# Side-chain swaps in a minibinder against an AIR synthase-related protein

The target was an AIR synthase-related protein from Xanthomonadaceae, possibly a single domain of it. The site spanned several of its β-strands and the neighboring helices and loops. The binder had 90 residues, with one strand, two helices and long loops.

Target sequence: EGAGAPAEHVLDDGTKLIDALMAPTALYVKPVLALLKAHGEAIHAMAHITGGGLTENIIRVVPDGLGLDIDATAWTLPPVFAWLQREGAVADAEMWRTFNCGIGFVLIASPEQAATLEQALDAQSLAHWRIGQVVPAHGDERVRIG

Starting binder: DDDDDFDDDVLYIFGDADDIPPNIIFPRSFFSKEQKEAYKKQLKEYRKEAKEINKEMKSKGRRVNINPKPVTFEFKSIEELIEYLKKLRQ

A model of the two together, with the target as the first chain:
Amino acid sequence: EGAGAPAEHVLDDGTKLIDALMAPTALYVKPVLALLKAHGEAIHAMAHITGGGLTENIIRVVPDGLGLDIDATAWTLPPVFAWLQREGAVADAEMWRTFNCGIGFVLIASPEQAATLEQALDAQSLAHWRIGQVVPAHGDERVRIG
Amino acid sequence: DDDDDFDDDVLYIFGDADDIPPNIIFPRSFFSKEQKEAYKKQLKEYRKEAKEINKEMKSKGRRVNINPKPVTFEFKSIEELIEYLKKLRQ
Repeated sequence: EGAGAPAEHVLDDGTKLIDALMAPTALYVKPVLALLKAHGEAIHAMAHITGGGLTENIIRVVPDGLGLDIDATAWTLPPVFAWLQREGAVADAEMWRTFNCGIGFVLIASPEQAATLEQALDAQSLAHWRIGQVVPAHGDERVRIG
Repeated sequence: DDDDDFDDDVLYIFGDADDIPPNIIFPRSFFSKEQKEAYKKQLKEYRKEAKEINKEMKSKGRRVNINPKPVTFEFKSIEELIEYLKKLRQ
């Protein structure tokens, strides 16, 4: 609930709001570097999702003429982002343009090499998700999230 | 050779989504001494490795959007964050 959202608010997963907002965890780039060194031929592009969110960060590494289809159901929106959206009554599209929504790094990889990348991630005990695909551009709107 | 062919490429994320912090930060005065030191160490390692990733991708002629100093949204308080969210609904 958005009852003024003080620091003691507890999210649906039992985490205090303030703890979720103030997490000091740095982004994990070491597994990405290791993957790139071992399987770099499979990785065509990478993006770190920062300001500008899903909408603006990934497309920067996609060639002109191509776009993105992103499946918003492919991952679970973390409770802290669900709270932010509810508290501000923020539309889905603006959430995706503003925040990372729980997505830190995106790899763009050949479909022929996807199994190899998945196996390498499994070997490091790293969970992974397919969240979308590169497609021909959608006219003026290159990124679709739905 | 189809190294430049992005069509049908798959987008992957990895790691634990619960470990990916929001792209929102608060002033460092909100952190304990131990949290500040851990964050500083992790950020230093991030910057070092981000630069190495950028170098490796560039040497392969591949595209990368990984900024050694990533853009975040900074707020002085939860109240300021809420005010920002209210502006977004417009």

All structures and effects on binding were computed, and none was measured. Each mutant was built from and compared with the current lead, the best-scoring design up to that point.

## 1. P70→S and R89→L

This mutant scored far below the starting design. Binder loop residue P70 had rested on target T50, while R89, at the end of the second helix, had hydrogen-bonded to the backbone of target G88 and touched A89. The mutant could not be placed reliably, so the cost could not be traced to either swap.

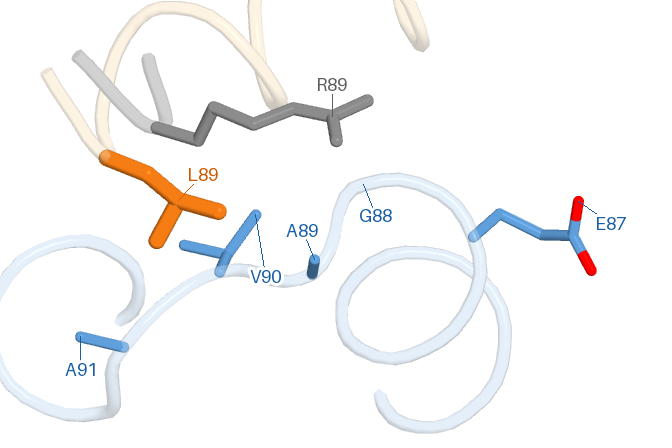
Binder swap R89→L near target G88, A89 and V90, with the old side chain gray, the new one orange and target residues blue. In every panel, a dashed line is a polar contact in that particular model; the text counts only contacts that most of the models share.

## 2. D7→E, D8→W and R62→Y

These three loop swaps were expected to hurt binding. Binder D7 had only grazed the target, and D8 had made a backbone hydrogen bond with target V134. R62 had formed a salt bridge with target E41 and a hydrogen bond to the I43 backbone. Tyrosine cannot supply that positive charge, but with no dependable model of the complex this explanation remained tentative.

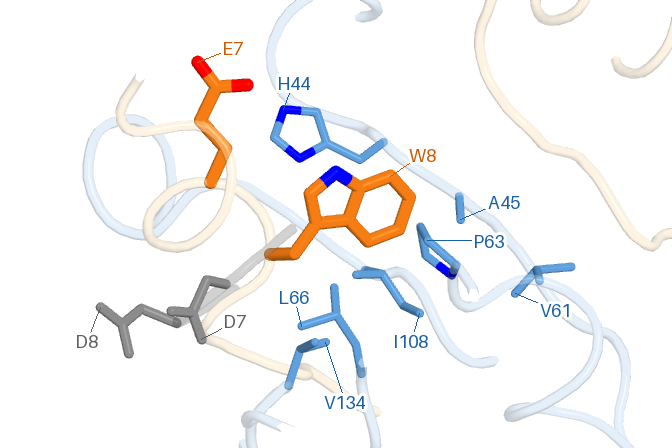
Binder swaps D8→W and D7→E, overlaid on the earlier pose near target H44, L66 and V134.

## 3. Y46→F

Y46→F gave a better predicted binder and became the current lead. In the binder's first helix, Y46 had packed against target L27, V29 and H48 and hydrogen-bonded to H48. Phenylalanine kept the L27 and H48 packing, and binder A17 gained contact with target G102. The ring apparently mattered more than the hydroxyl, whose hydrogen bond may not have repaid the cost of shedding water.

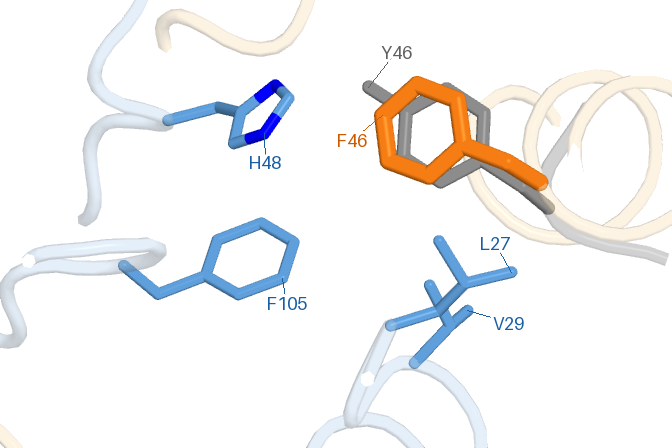
Binder swap Y46→F beside target L27, V29 and H48.

## 4. P21→V

With P21→V, the design scored far below the current lead. Both residues at this binder loop position touched target T25 and made a backbone hydrogen bond to N100, so local contacts did not explain the drop. Elsewhere, binder D19 lost its backbone bond with target A26. Proline restricts the backbone and may have held the loop in a useful shape.

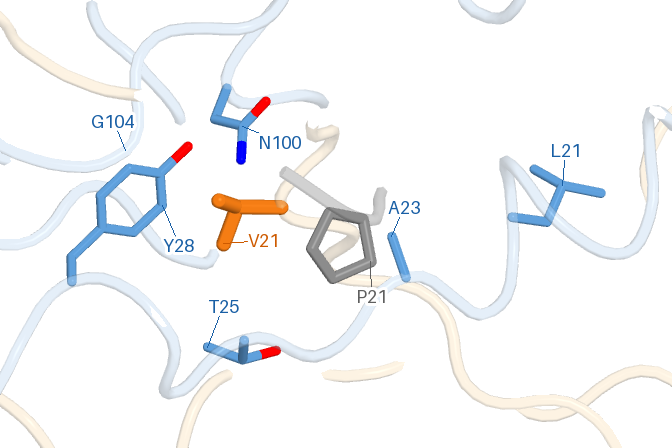
Binder swap P21→V near target T25 and N100.

## 5. E49→Q

The E49→Q mutant was a poorer predicted binder. In the binder's first helix, glutamine retained the contact with target V29, added packing on K30 and hydrogen-bonded to the K30 backbone. These gains did not account for the result. Removing a negative charge near that lysine may have mattered, although E49 had made no salt bridge with it.

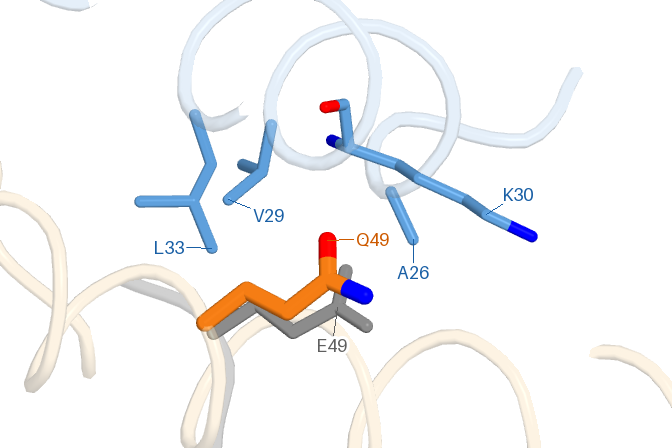
Binder swap E49→Q beside target V29 and K30.

## 6. V10→D, A17→R and D18→P

Together, these swaps scored below the current lead. Binder D10 kept the backbone bond with target A109 and added a salt bridge with R130. R17 only brushed target G102, on which alanine had packed, while P18 gained contact with target P78. Binder D16 also lost its hydrogen bond to target Y28. The new salt bridge was evidently not enough to offset the other changes.

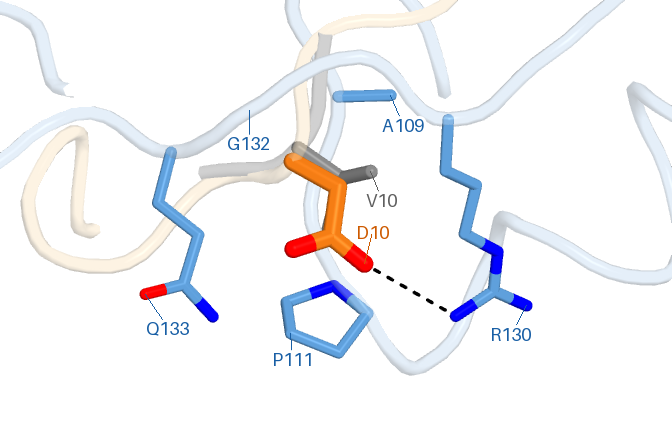
Binder swap V10→D near target A109 and R130.

## 7. L11→Y and I24→F

The pair was expected to hurt binding. On the binder strand, L11 had sat among nonpolar target residues I58, L68, I70, V106 and I108. Tyrosine kept the first two, lost the others and reached V134, suggesting that a large, polar-tipped ring fitted this pocket poorly. Binder loop residue 24 touched target F99 before and after, though its share of the cost was unknown.

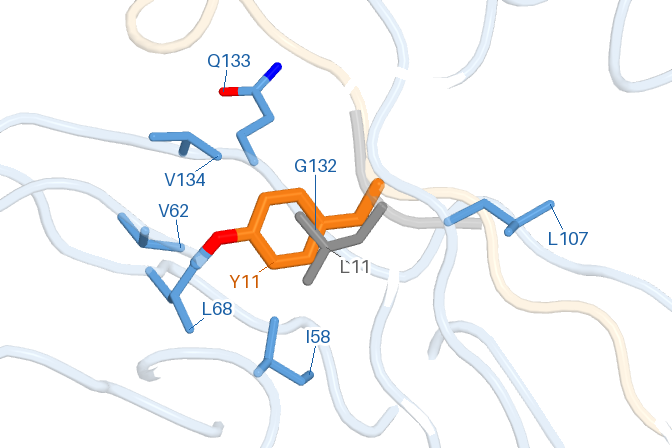
Binder swap L11→Y among target I58, L68 and V134.

## 8. F14→Q, N23→D and V71→I

This mutant was a much poorer predicted binder. On the binder strand, F14 had filled a largely hydrophobic patch, and glutamine gave up its packing on target V32, F105, L107 and H128. In the loops, D23 lost the hydrogen bonds to the target T98 and N100 backbones, plausibly because aspartate lacks asparagine's donor group. I71 lost the backbone bond with target G51. Any of these losses could have contributed.

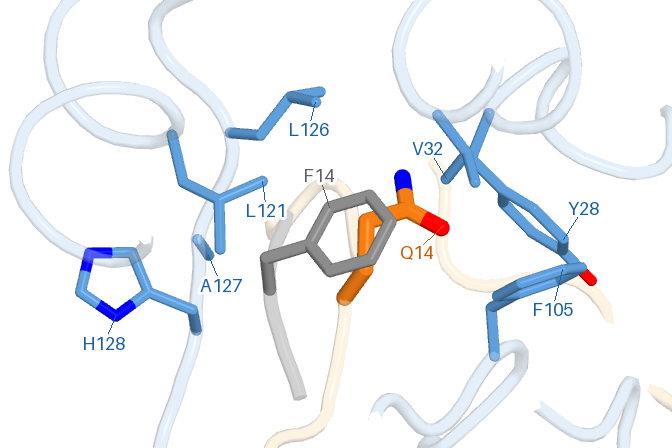
Binder swap F14→Q near target V32, F105, L121 and L126.

## 9. D16→I and A17→R

The double mutant scored above the current lead and replaced it. Binder D16 had made a backbone hydrogen bond to target Y28, whereas isoleucine packed on target F105, L107, L121 and L126 and paired with the G104 and F105 backbone. R17 left target G102 to bond with the A127 backbone and lie against W129.

The pose shifted, and the binder strand slid by about two residues: I13 took over the pocket L11 had occupied, and I16 took the patch F14 had filled. A17→R had not produced these contacts in mutant 6, suggesting that a hydrophobic residue 16 favored the new alignment, although D16→I was never tested alone.

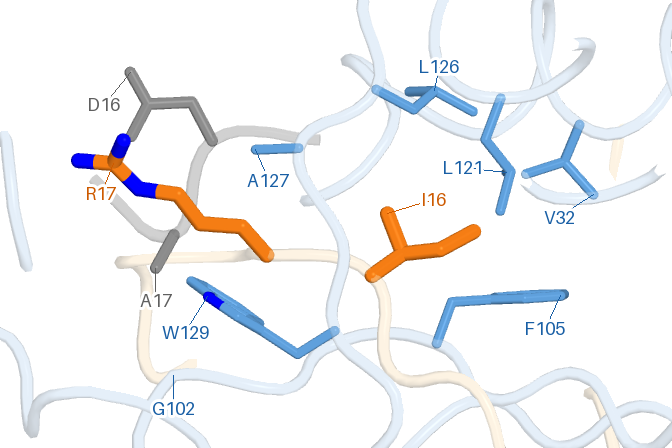
Binder swaps D16→I and A17→R near target F105, L121, L126 and W129, with the old binder overlaid on the new pose.

## 10. Y12→N, I13→D and R62→H

These swaps were expected to hurt binding severely. Binder Y12 had covered target P111, A114 and R130, I13 had nestled among L68, I70 and V106, and R62 had bonded to the I43 backbone. No credible pose emerged. Putting a charged aspartate into the hydrophobic pocket was a likely cause, but all three swaps were suspect.

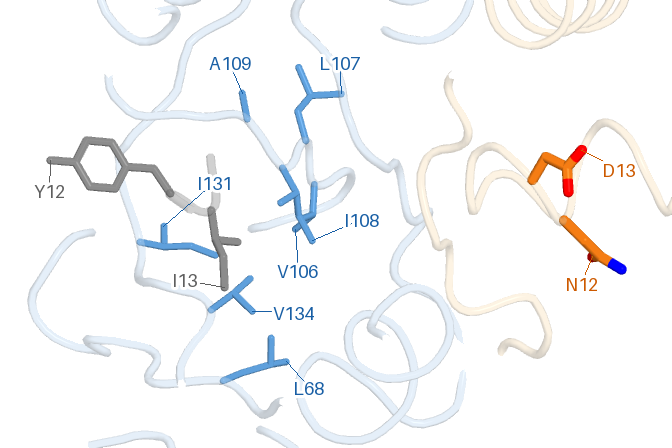
Binder swaps I13→D and Y12→N, overlaid on the earlier pose near target L68, V106 and A109.

## 11. F46→L

F46→L scored below the current lead. The binder's phenylalanine had contacted target A26, V29 and H48, while leucine reached only V29. Leucine is hydrophobic too, so the loss suggested that this helix position benefited from the reach and flat face of an aromatic ring.

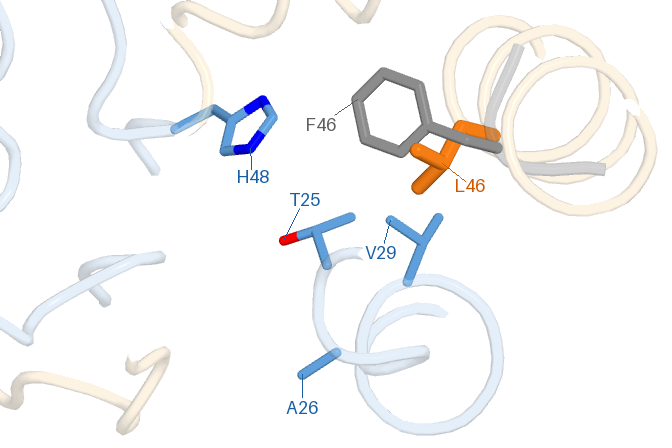
Binder swap F46→L beside target A26, V29 and H48.

## 12. A50→I, R62→K and R89→M

The result was a poorer predicted binder. Binder I50, in the first helix, made no lasting contact, where alanine had grazed target V29. K62 preserved the hydrogen bond to the target I43 backbone but lost the packing on H44, so charge alone did not reproduce arginine's contacts. M89 gained target V90, A91 and E94 without rescuing the combination.

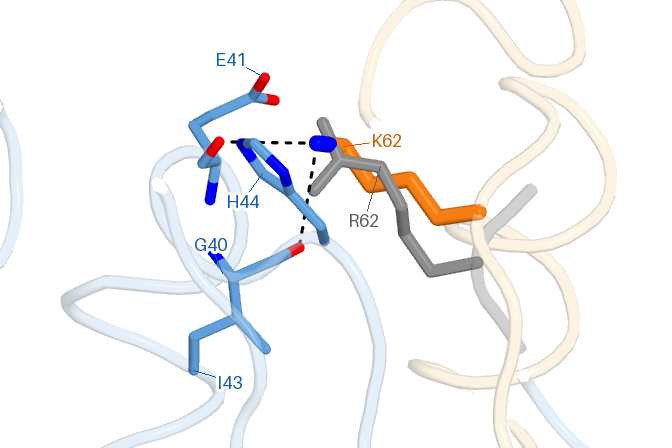
Binder swap R62→K near target I43 and H44.

## 13. L11→R, Y12→Q and Q42→S

This combination scored far below the current lead and had no trustworthy pose. In the shifted strand, binder L11 had packed on target I108, S110 and V134, and Y12 on P111, A114 and R130. Q42, in the first helix, had touched target P24. Replacing two adjacent strand residues with flexible polar ones may have undermined the strand's packing.

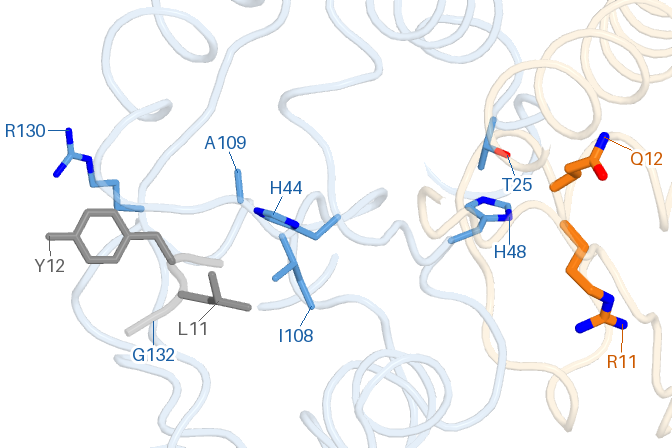
Binder swaps Y12→Q and L11→R, overlaid on the earlier pose near target I108, A109 and R130.

## 14. V10→A and I24→F

The two loop swaps were expected to hurt binding. Binder V10 had packed on target Q133, which the shorter alanine scarcely reached. F24 touched the same target residues as isoleucine, L21, L84 and F99, so its extra bulk found no new partners. Binder I78 also lost target L17 and W83. I24→F had now appeared in two lower-scoring mutants, but never alone.

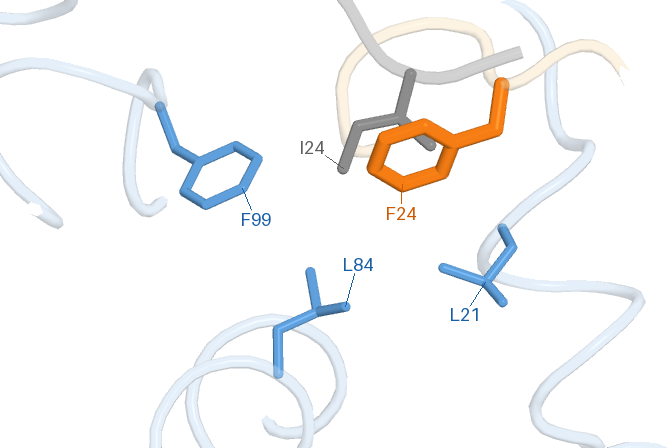
Binder swap I24→F among target L21, L84 and F99.

## 15. I78→A, E79→D and K86→P

Changing these three residues in the binder's second helix gave a poorer predicted binder. I78 had packed on target P6, L17 and W83, and alanine merely brushed P6. Residue 79 was peripheral in both designs, while P86 loosened the contact with target G88. Lost hydrophobic packing and proline's tendency to disrupt helices were both plausible causes.

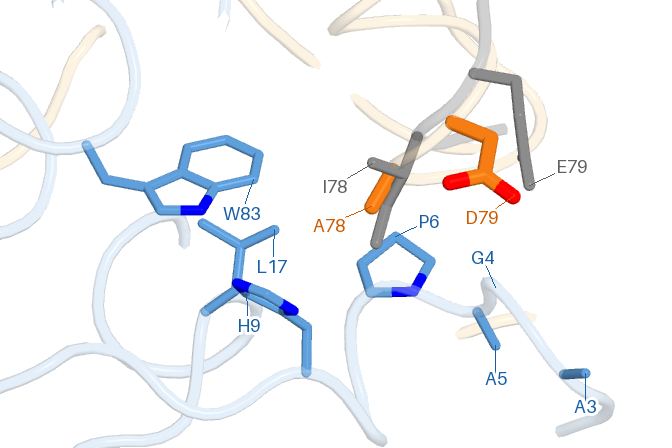
Binder swaps I78→A and E79→D near target P6, L17 and W83.

## 16. I16→N, E56→K and R62→Y

The mutant scored far below the current lead, and its position on the target was uncertain. Binder I16 had occupied the patch around target F105, L107, L121 and L126, an unlikely home for a polar amide. Helix residue E56 had touched target L36 and K37, where a lysine could face charge repulsion. R62→Y again removed the arginine beside target I43 and H44. These effects could not be separated.

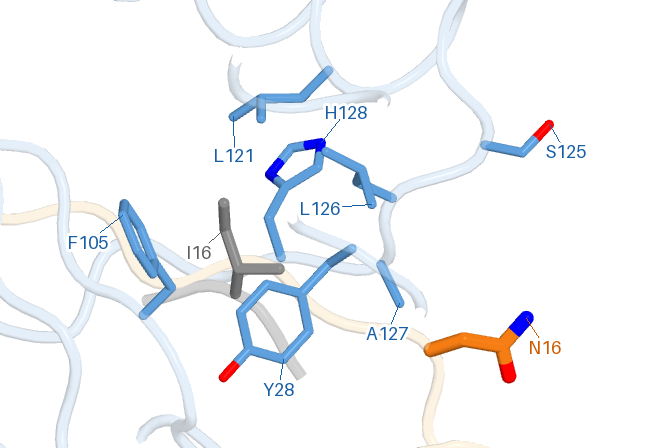
Binder swap I16→N, overlaid on the earlier pose near target F105, L121 and L126.

## 17. L11→F and E52→Q

This mutant scored about level with the current lead, which was retained. Binder F11 kept leucine's contacts and added target H44 and A109. In the first helix, Q52 stayed on target L33 but lost the salt bridge with K37. The effects may have cancelled, or both may have been small. Unlike in mutant 7, residue 11 now lay outside the pocket at target L68, which may have left room for a ring.

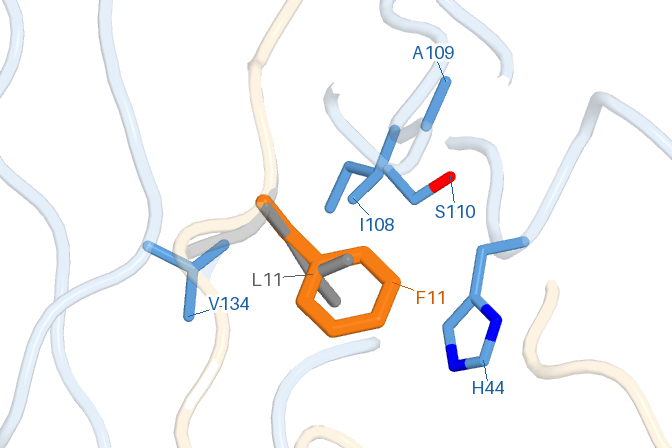
Binder swap L11→F near target H44, I108 and V134.

## 18. I20→H, F26→P and R89→N

These swaps were expected to help binding, and the mutant became the current lead. Binder loop residue H20 kept isoleucine's contacts with target A23 and N100, touched T25 and added hydrogen bonds to the L21 and A23 backbones. P26 retained the packing on target I18, L21 and M22, perhaps while stiffening its loop. N89 bonded to the target A89 and A91 backbones, where arginine had lacked a stable contact. Both polar swaps appeared to satisfy exposed backbone groups, though no swap was isolated.

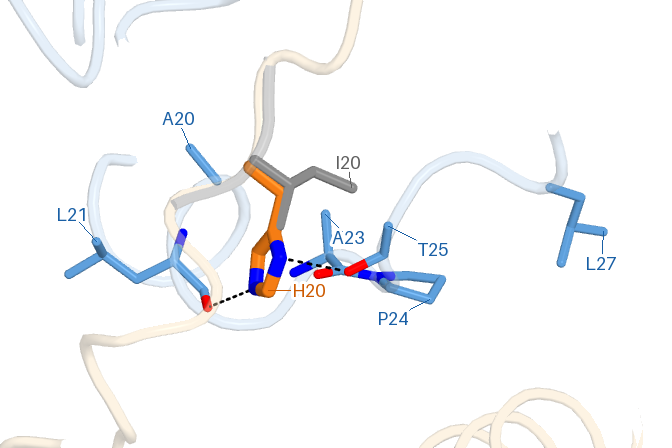
Binder swap I20→H beside target L21, A23 and T25.

## The final design

Mutant 18 was the best design overall, carrying Y46→F, D16→I, A17→R, I20→H, F26→P and R89→N. It scored far above the starting binder, and its interface was predicted with confidence.

Final binder: DDDDDFDDDVLYIFGIRDDHPPNIIPPRSFFSKEQKEAYKKQLKEFRKEAKEINKEMKSKGRRVNINPKPVTFEFKSIEELIEYLKKLNQ

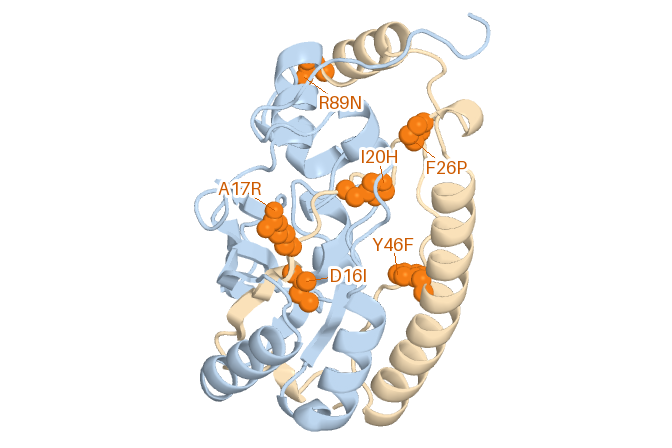
The final complex, with the target pale blue, the binder pale orange and side chains that differ from the start as orange spheres.

## What the predictions favored

The predictions favored a binder strand, residues 11–17, paired through its backbone with the target's strands and anchored by hydrophobic side chains. Binder I13 filled the pocket at target L68 and V106, F14 lay on L107 and L117, and I16 covered F105, L121 and L126. Beside them, Y12 covered target P111 and R130, and position 11 appeared to accept leucine or phenylalanine.

Single swaps gave the clearest preferences: phenylalanine over tyrosine or leucine at binder position 46, against target H48; proline over valine at 21; and glutamate over glutamine at 49. Combined swaps gave weaker support to hydrogen-bond donors facing the target backbone at binder H20, N23, R62 and N89, and to a sizeable nonpolar residue at 78, against target W83.

The changes to avoid, judging mostly from combined mutants, were polar or charged replacements of the strand's hydrophobic residues, loss of R62 and proline in the second helix. An added salt bridge or hydrogen bond did not by itself ensure stronger predicted binding.